Researcher: Glu95 stands out on this target: an acidic residue on a strand, with another acid, Glu50, on a strand nearby and greasy Phe78 close at hand. It belongs to the endoribonuclease YbeY from a Deltaproteobacteria bacterium, and the binder is a 64-residue minibinder. What should a reader keep in mind as we go through the replacements?

Target sequence: MRFTLHASRFTLGMPLQIHHSKSSQTISRGLRPCLEELLTCSGRGEAFLELSFVGRARMRSLNRAYLGHDRVTDVLSFPLDVQKPRRGAPWHLGEVVICTEVARGQAREAGRRVIAQILRLAIHGFVHLHGLDHEAGPQEAARFHRLEAKYLRHLHRKKFREVPSWDGSLQL

Starting design: SVEELAEKVRKEYPEAYMLHRGYRIIEENNPELAEKAEKILKENRKASNREKAKKLLELIEEAQ

Co-folded model of the target and the binder:
Amino acid sequence: MRFTLHASRFTLGMPLQIHHSKSSQTISRGLRPCLEELLTCSGRGEAFLELSFVGRARMRSLNRAYLGHDRVTDVLSFPLDVQKPRRGAPWHLGEVVICTEVARGQAREAGRRVIAQILRLAIHGFVHLHGLDHEAGPQEAARFHRLEAKYLRHLHRKKFREVPSWDGSLQL
Amino acid sequence: SVEELAEKVRKEYPEAYMLHRGYRIIEENNPELAEKAEKILKENRKASNREKAKKLLELIEEAQ
Repeated sequence: MRFTLHASRFTLGMPLQIHHSKSSQTISRGLRPCLEELLTCSGRGEAFLELSFVGRARMRSLNRAYLGHDRVTDVLSFPLDVQKPRRGAPWHLGEVVICTEVARGQAREAGRRVIAQILRLAIHGFVHLHGLDHEAGPQEAARFHRLEAKYLRHLHRKKFREVPSWDGSLQL
Repeated sequence: SVEELAEKVRKEYPEAYMLHRGYRIIEENNPELAEKAEKILKENRKASNREKAKKLLELIEEAQ
């Protein structure tokens, strides 16, 4: 049978969209199951999330236009629906934008695999989509970092190979 | 054209996400419109991203 039997499922069954160049295809394939697990374990399995990989010029332009910072950064997050909307409405978490050139440099400096560094940035952006902001004071920063650590530990427990090596400093 | 740009933005970037990628398409294809868009974003920095997206869509439609 054809696509007709799965049309509604196809429309609703694609909650995670990753926009990448061909040079980032392997990273995107590795990242997808990690993010799908985080969507599920956080109760966001039916929500839409967009992840985009961009170069330095686009990242700088976005950072300048939205935040007034005329410089490149590693990750930006654009929340839309922080809270689950009313029944029947689609839940759009928003978008996480990662500069792959910056992420690769960070990975090299840390001695970390590129996919592991990008996963850390994606988790950072994903936590922002919960409506948390680590710059909003020490209590919110602590809550932000605890949730980041919780997601990393969850993926490690589930045997995702993309997770960086665990160390005791992330024990919250 | 501006109408072609507006259609491309709506088609490729659903309204919920238009602000992020749609702004870039505007910037690449219509520098005068992009300058107005950046001004709108500056003037509405504290607005929600959905509200920002609506204002950018209004800008595109007014430029028709």

Modeller: That the structures and the outcomes are all computed, not measured; only experiments could confirm any effect on binding. Besides the strands, the site includes a target helix running from Arg58 to Leu67. The binder meets both mainly through its second helix, with helices 3 and 4 adding contacts at the edges.

Researcher: Round one replaces Met18 to Ser, in the loop just before helix 2. Is the interaction with the target likely to be reinforced?

Modeller: No, it's likely left as is, so the starting design remains the best design so far. Met18 has no lasting contact with the target. Ser18 gains a hydrogen bond to target Glu95, as a small polar side chain can, but the pose shifts and the predicted balance stays level.

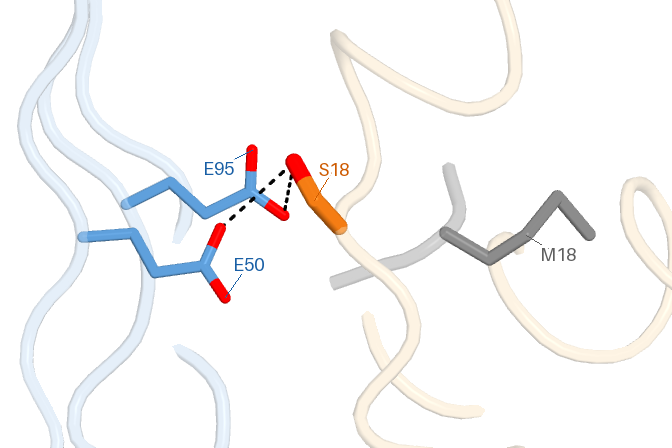
Met18 to Ser near target Glu50 and Glu95, with the old side chain in gray, the new one in orange and the target's residues in blue. These views use one predicted model apiece and draw its polar contacts as dashes; the description keeps to bonds found in a majority of the models.

Researcher: Next is Val9 to Pro, in a binder loop, again on the starting design. Is binding gained or reduced?

Modeller: Reduced, by a wide margin in the predictions, and the starting design stays in front. Val9 has no steady target contact to lose, and with Pro9 the model can't settle on a placement for the binder. The contacts don't explain why. Proline does restrict the backbone, so an effect on the binder's own shape is possible.

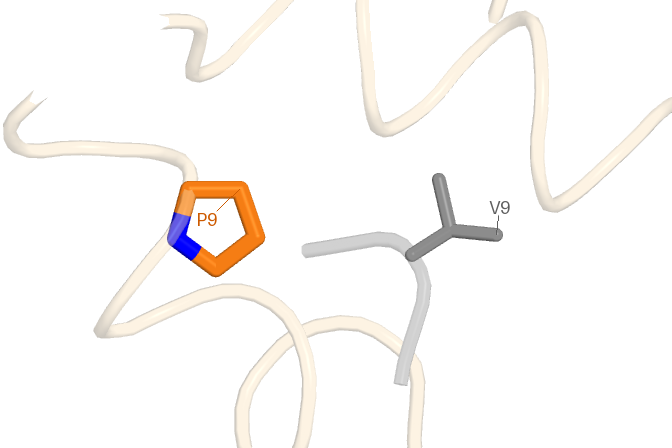
Val9 to Pro, laid onto the earlier design's pose, with no target residue close enough to be drawn.

Researcher: Now Arg24 to Met, in helix 2, facing the target's Arg58. How does that look for binding?

Modeller: Promising: predicted binding improves, and this becomes the best design so far. Arg24 lies against target Arg58, positive beside positive. Met24 still lies against Arg58 and also reaches Leu62. The likely reason is that an uncharged, greasy side chain removes the repulsion and suits the leucine. Arg45 also gains a hydrogen bond to the backbone of Tyr66.

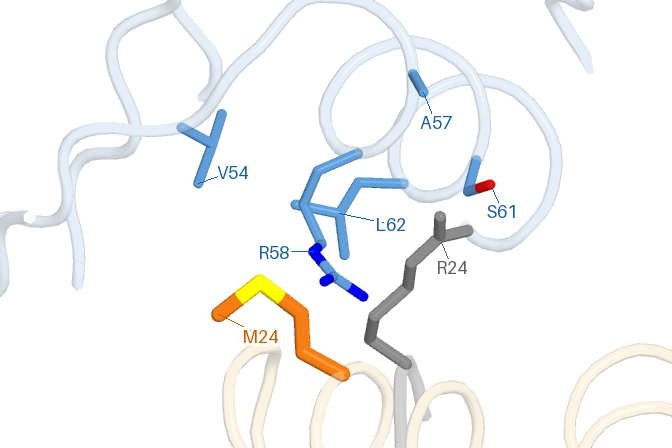
Arg24 to Met beside target Arg58 and Leu62.

Researcher: With Met24 in place, Met18 to Ser comes round again. How would you describe its impact on binding?

Modeller: Negligible, most likely, so the Met24 design is kept. Met18 only grazes target Tyr66. Ser18 forms hydrogen bonds to both Glu50 and Glu95, but the pose shifts and Leu19 loses its contact with Glu95. That trade may be why the new polar contacts bring no predicted gain.

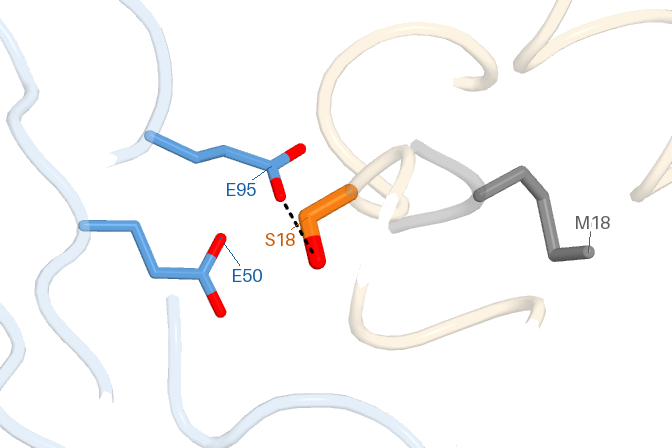
Met18 to Ser on the Met24 design, near target Glu50 and Glu95.

Researcher: Val9 to Pro also returns on this design. Is the interaction likely to be reinforced this time?

Modeller: No, likely left as is, and the best design so far doesn't change. Neither Val9 nor Pro9 has a steady contact with the target. The same replacement fares far worse on the starting design, so its predicted effect depends on the rest of the binder, for reasons the contacts don't show.

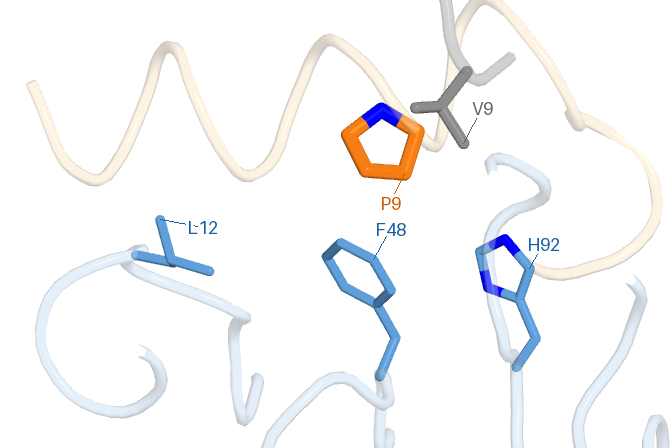
Val9 to Pro on the Met24 design, with target Leu12, Phe48 and His92 drawn.

Researcher: Then three replacements together: Leu19 to Ala and Glu27 to Lys in helix 2, and Lys52 to Asp in helix 4. Is binding gained or reduced?

Modeller: Reduced, and heavily, by prediction; the Met24 design stays. Leu19 fills a greasy patch around Phe78 and Leu80, Glu27 hydrogen-bonds to Ser61, and Lys52 rests on Tyr66. With all three changed, the model finds no dependable placement. Losing bulk at 19 and reversing charge at 27 and 52 could each contribute, but this round can't separate them.

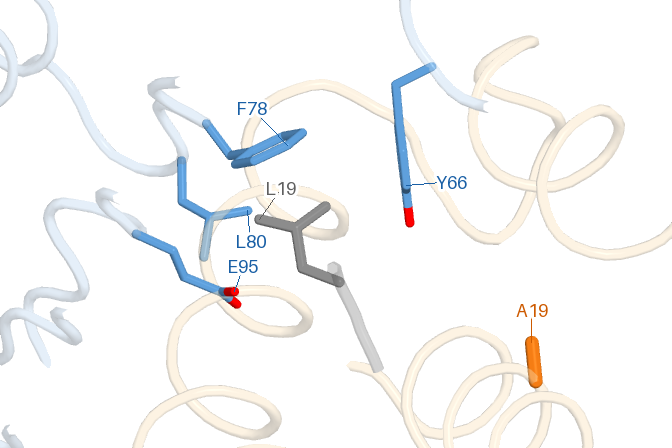
Leu19 to Ala, laid onto the earlier design's pose, near target Tyr66, Phe78, Leu80 and Glu95.

Researcher: Asn30 to Tyr is next, in the loop after helix 2. How does it look for binding?

Modeller: Poor; predicted binding deteriorates sharply, and the best design so far is retained. Asn30 only brushes the target's Met1, so little is at stake there. Even so, the Tyr30 version has no placement the model trusts, and the contacts offer no explanation.

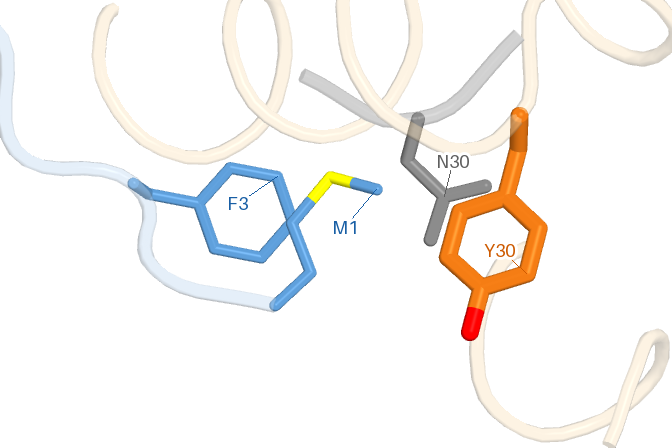
Asn30 to Tyr, laid onto the earlier design's pose, near target Met1 and Phe3.

Researcher: Leu19 to Ile is a gentler replacement in helix 2. How would you describe its impact?

Modeller: Negligible, most likely, so Leu19 stays. Ile19 keeps the contacts with Phe78, Leu80 and Glu95, and its backbone still hydrogen-bonds to Tyr66, though the pose shifts. The two side chains are similar in size and equally greasy, which probably explains the even result.

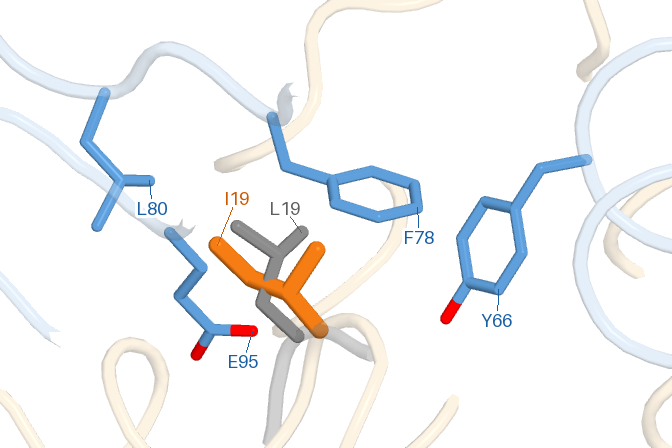
Leu19 to Ile near target Tyr66, Phe78, Leu80 and Glu95.

Researcher: Another trio: Asn29 to Leu at the end of helix 2, with Glu38 to Phe and Leu41 to Lys in helix 3. Is the interaction likely to be reinforced?

Modeller: No, it's likely undermined, and severely; the best design so far stands. Asn29 touches target Met1 and Phe3, Glu38 pairs its charge with Arg64, and Leu41 sits on Ala65 and Tyr66. The trio leaves no reliable pose. Giving up the charge pair and placing a charge where a greasy side chain sat may both hurt, but nothing here isolates either one.

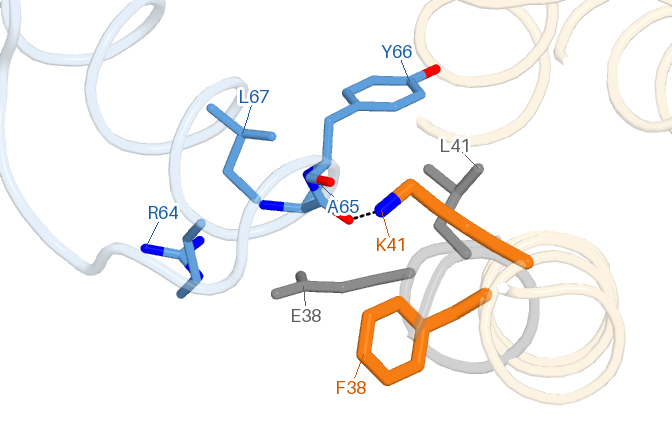
Glu38 to Phe and Leu41 to Lys near target Arg64, Ala65, Tyr66 and Leu67.

Researcher: A third trio: Tyr23 to Phe and Glu28 to Asp in helix 2, plus Lys42 to Asn in helix 3. Is binding gained or reduced?

Modeller: Neither; it's predicted to be unchanged, and the Met24 design is kept. Phe23 holds Ala65 and Tyr66 and adds Ser61 and Leu62. Asp28 keeps the salt bridge with Arg58, and position 42 stays at the margin. The set conserves the ring at 23 and the negative charge at 28, which may be why it holds level.

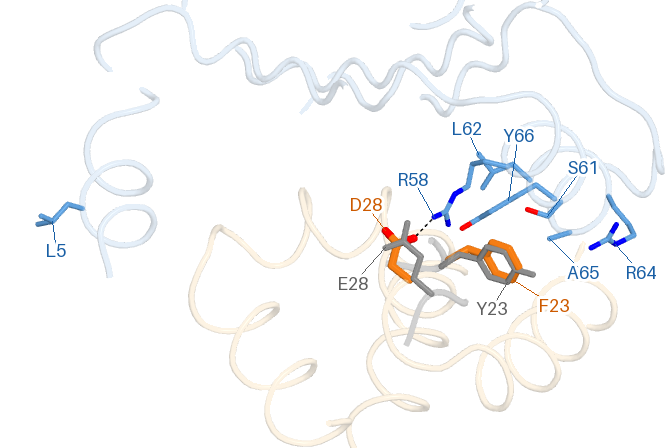
Tyr23 to Phe and Glu28 to Asp near target Arg58, Ser61, Leu62, Ala65 and Tyr66.

Researcher: Lys42 to Tyr changes that helix 3 position by itself. How does it look for binding?

Modeller: Poor; binding deteriorates badly in the predictions, and Lys42 stays. Lys42 makes only slight contact with Ala65, yet the Tyr42 version gets no trustworthy pose. A bulky ring may be hard to fit at this edge, though the contacts can't confirm it.

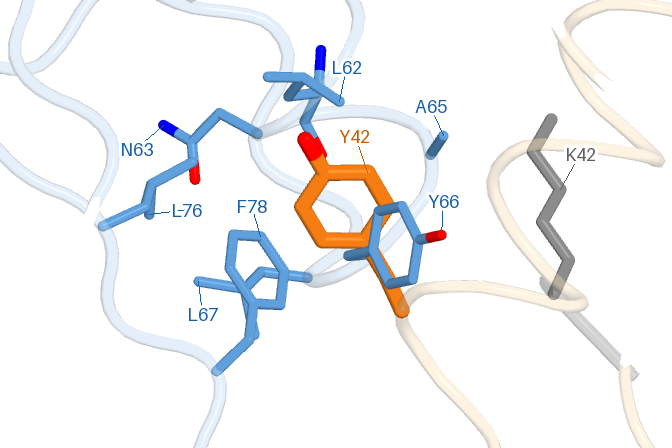
Lys42 to Tyr, laid onto the earlier design's pose, near target Ala65, Tyr66 and Leu67.

Researcher: Now Val9 to Pro and Met18 to Ser come together with a new replacement, His20 to Gly in helix 2. How would you describe the impact on binding?

Modeller: Positive, most likely, and this trio becomes the best design so far. His20 has many contacts, including Ser52, Leu62, Phe78, Glu95 and Val97. Gly20 keeps only its backbone hydrogen bond to Glu95. Elsewhere, Ser18 hydrogen-bonds to Glu95, Arg21 gains a backbone hydrogen bond to it, and Tyr23 reaches Ser61. The smaller residue may let the helix settle differently. Pro9 and Ser18 are each neutral alone on the previous best, but Gly20 isn't tested alone, so the credit belongs to the set.

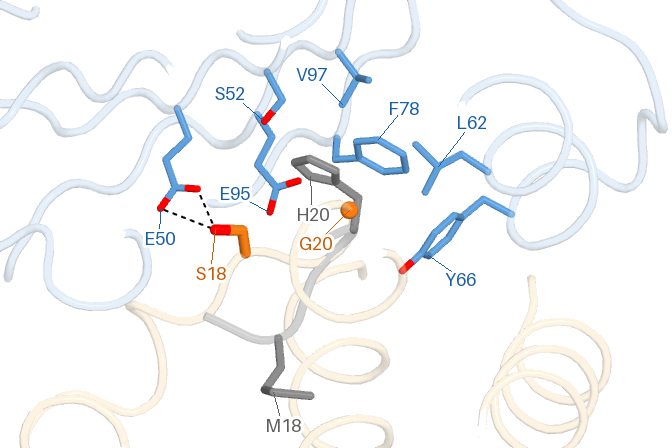
His20 to Gly and Met18 to Ser near target Glu50, Ser52, Phe78 and Glu95.

Researcher: On that new design, Asn30 to Tyr is tried again. Is the interaction likely to be reinforced?

Modeller: Yes, likely reinforced, and by a large margin; it's now the best design so far. Curiously, neither Asn30 nor Tyr30 has a steady target contact. The pose shifts and Glu27 now lies against Arg58, but that hardly accounts for so large a predicted gain. The same replacement fails on the earlier design, so its value depends on context.

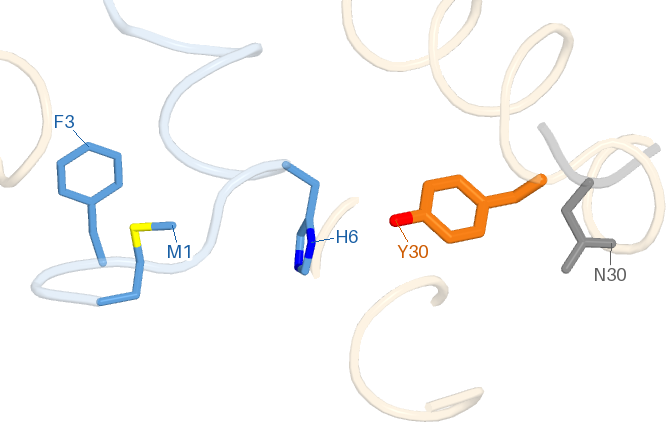
Asn30 to Tyr on the newer design, with target Met1, Phe3 and His6 drawn.

Researcher: Arg21 to His follows, in helix 2 near the target's strands. Is binding gained or reduced?

Modeller: Reduced, strongly, according to the predictions, so Arg21 stays. Arg21 lies against target His19, and its backbone hydrogen-bonds to Glu95. His21 keeps the backbone bond but loses His19, and Asn49 lets go of Tyr66 as the pose shifts. The shorter side chain probably can't cover the same ground.

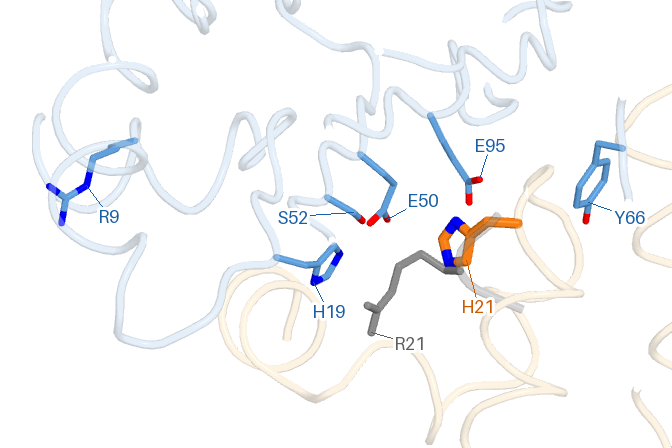
Arg21 to His near target His19, Glu50 and Glu95.

Researcher: Lys52 to Ser, in helix 4, is next. How does it look for binding?

Modeller: Poor; predicted binding deteriorates, though less drastically than in the last round, and Lys52 is kept. Lys52 has just a light contact with Tyr66, and the shorter Ser52 has none. The pose also shifts, costing Ser18 its hydrogen bond to Glu50 and Glu38 its contact with Arg64. The lost reach is a plausible part of the cause.

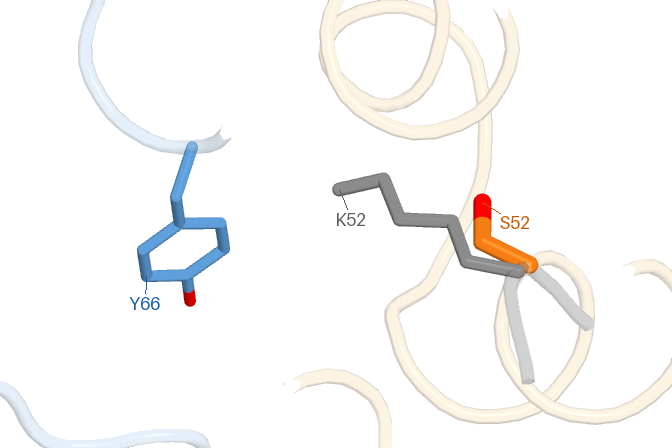
Lys52 to Ser near target Tyr66.

Researcher: Arg21 to Lys keeps the positive charge. How would you describe its impact?

Modeller: Negative, most likely, and large, so Arg21 remains. Lys21 forms a salt bridge with Glu50 and keeps the backbone hydrogen bond to Glu95, but it loses His19, just as His21 does. Asn49 also drops its contact with Tyr66. Positive charge alone seems not to be enough here; the broader arginine side chain may matter.

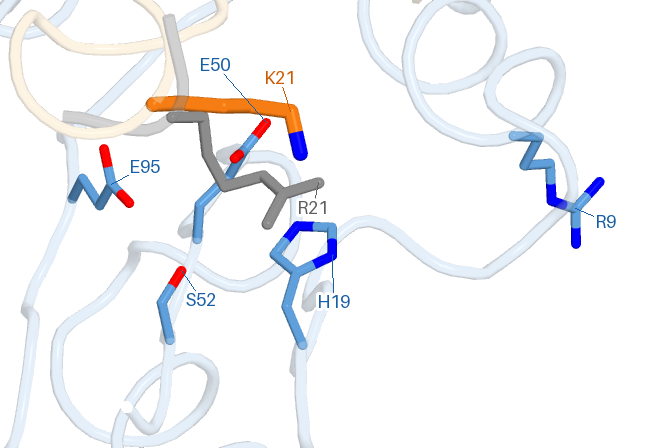
Arg21 to Lys near target His19, Glu50 and Glu95.

Researcher: Tyr23 to Thr removes the ring in the middle of helix 2. Is the interaction likely to be reinforced?

Modeller: No, likely undermined, and severely; Tyr23 is kept. Tyr23 covers Ser61, Leu62 and Ala65 on the target helix, while Thr23 reaches only Leu62. The small side chain probably leaves too much of that surface uncovered.

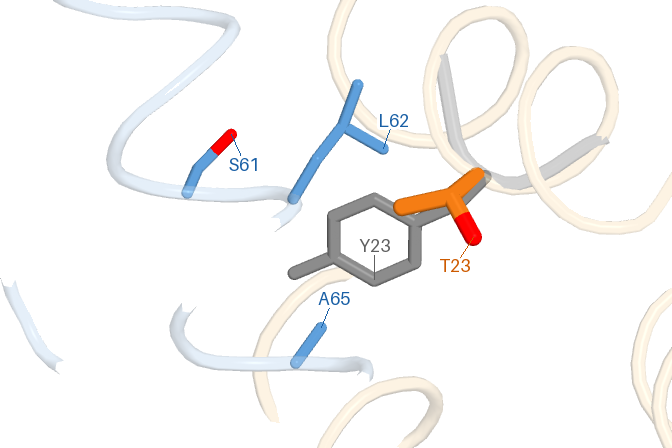
Tyr23 to Thr near target Ser61, Leu62 and Ala65.

Researcher: Glu27 to Lys now stands alone, one turn further along helix 2. Is binding gained or reduced?

Modeller: Reduced, and by a lot, in the predictions; Glu27 stays. It forms a salt bridge with Arg58 and a hydrogen bond to Ser61. Lys27 loses both and ends up near Arg64, another positive charge. Reversed charge is the likely reason, even though Arg45 and Leu41 pick up contacts elsewhere.

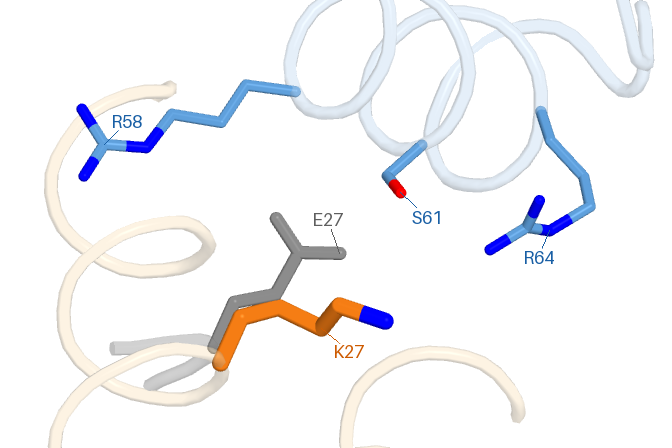
Glu27 to Lys near target Arg58, Ser61 and Arg64.

Researcher: And Tyr23 to His, which keeps a ring but a smaller, more polar one. How does it look for binding?

Modeller: Poor; predicted binding deteriorates greatly, and the best design so far holds. His23 still meets Ser61 and Leu62 but loses Ala65. The smaller, more polar ring seems a weaker match for this largely greasy stretch.

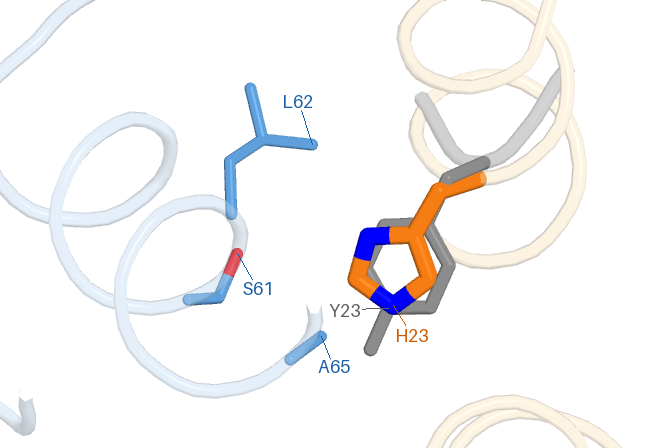
Tyr23 to His near target Ser61, Leu62 and Ala65.

Researcher: Which design finishes as the overall best?

Modeller: The one from the second Asn30 to Tyr round. It carries Pro9, Ser18, Gly20, Met24 and Tyr30, and its predicted binding is far better than the starting design's.

Final design: SVEELAEKPRKEYPEAYSLGRGYMIIEENYPELAEKAEKILKENRKASNREKAKKLLELIEEAQ

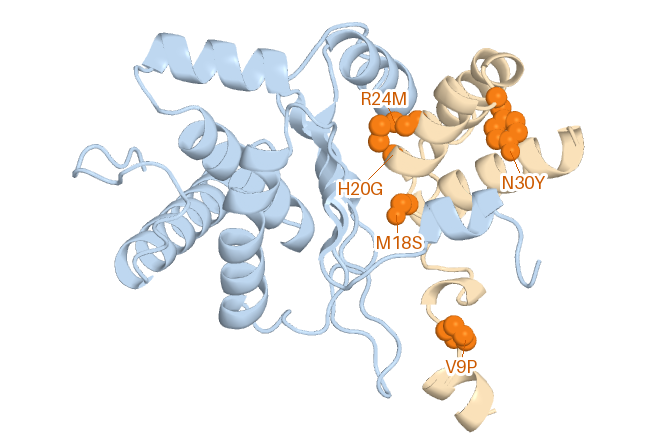
The whole final complex, with the target in pale blue, the binder in pale orange and the side chains that differ from the start as orange spheres.

Researcher: So what does this target want from a binder?

Modeller: The predictions favor a helix that matches the target's Arg58 to Tyr66 stretch residue by residue. Position 23 needs a large, mostly greasy ring: Tyr works, Phe holds level alongside two other replacements, and Thr and His both fail. Position 24 favors greasy Met over Arg, next to Arg58 and Leu62. Position 27 needs an acid for Arg58 and Ser61, and Lys there does badly. Position 28 also suits an acid, with Asp tolerated within a trio.

Toward the strands, position 19 accepts Leu or Ile against Phe78, and position 21 favors Arg over both Lys and His. Ser18 can reach the acids Glu50 and Glu95, but is neutral by itself. Gly20 is supported only as part of a winning set.

At the edges, Lys52 is preferred to Ser, and a bulky Tyr at 42 is best avoided. Glu38 and Leu41 make sensible contacts with Arg64 and Ala65, but they change only within a failing trio, so their importance is unproven. Above all, avoid positive charge facing Arg58 and Arg64, and retest replacements away from the interface when the design changes: Pro9 and Tyr30 both fare differently in different backgrounds.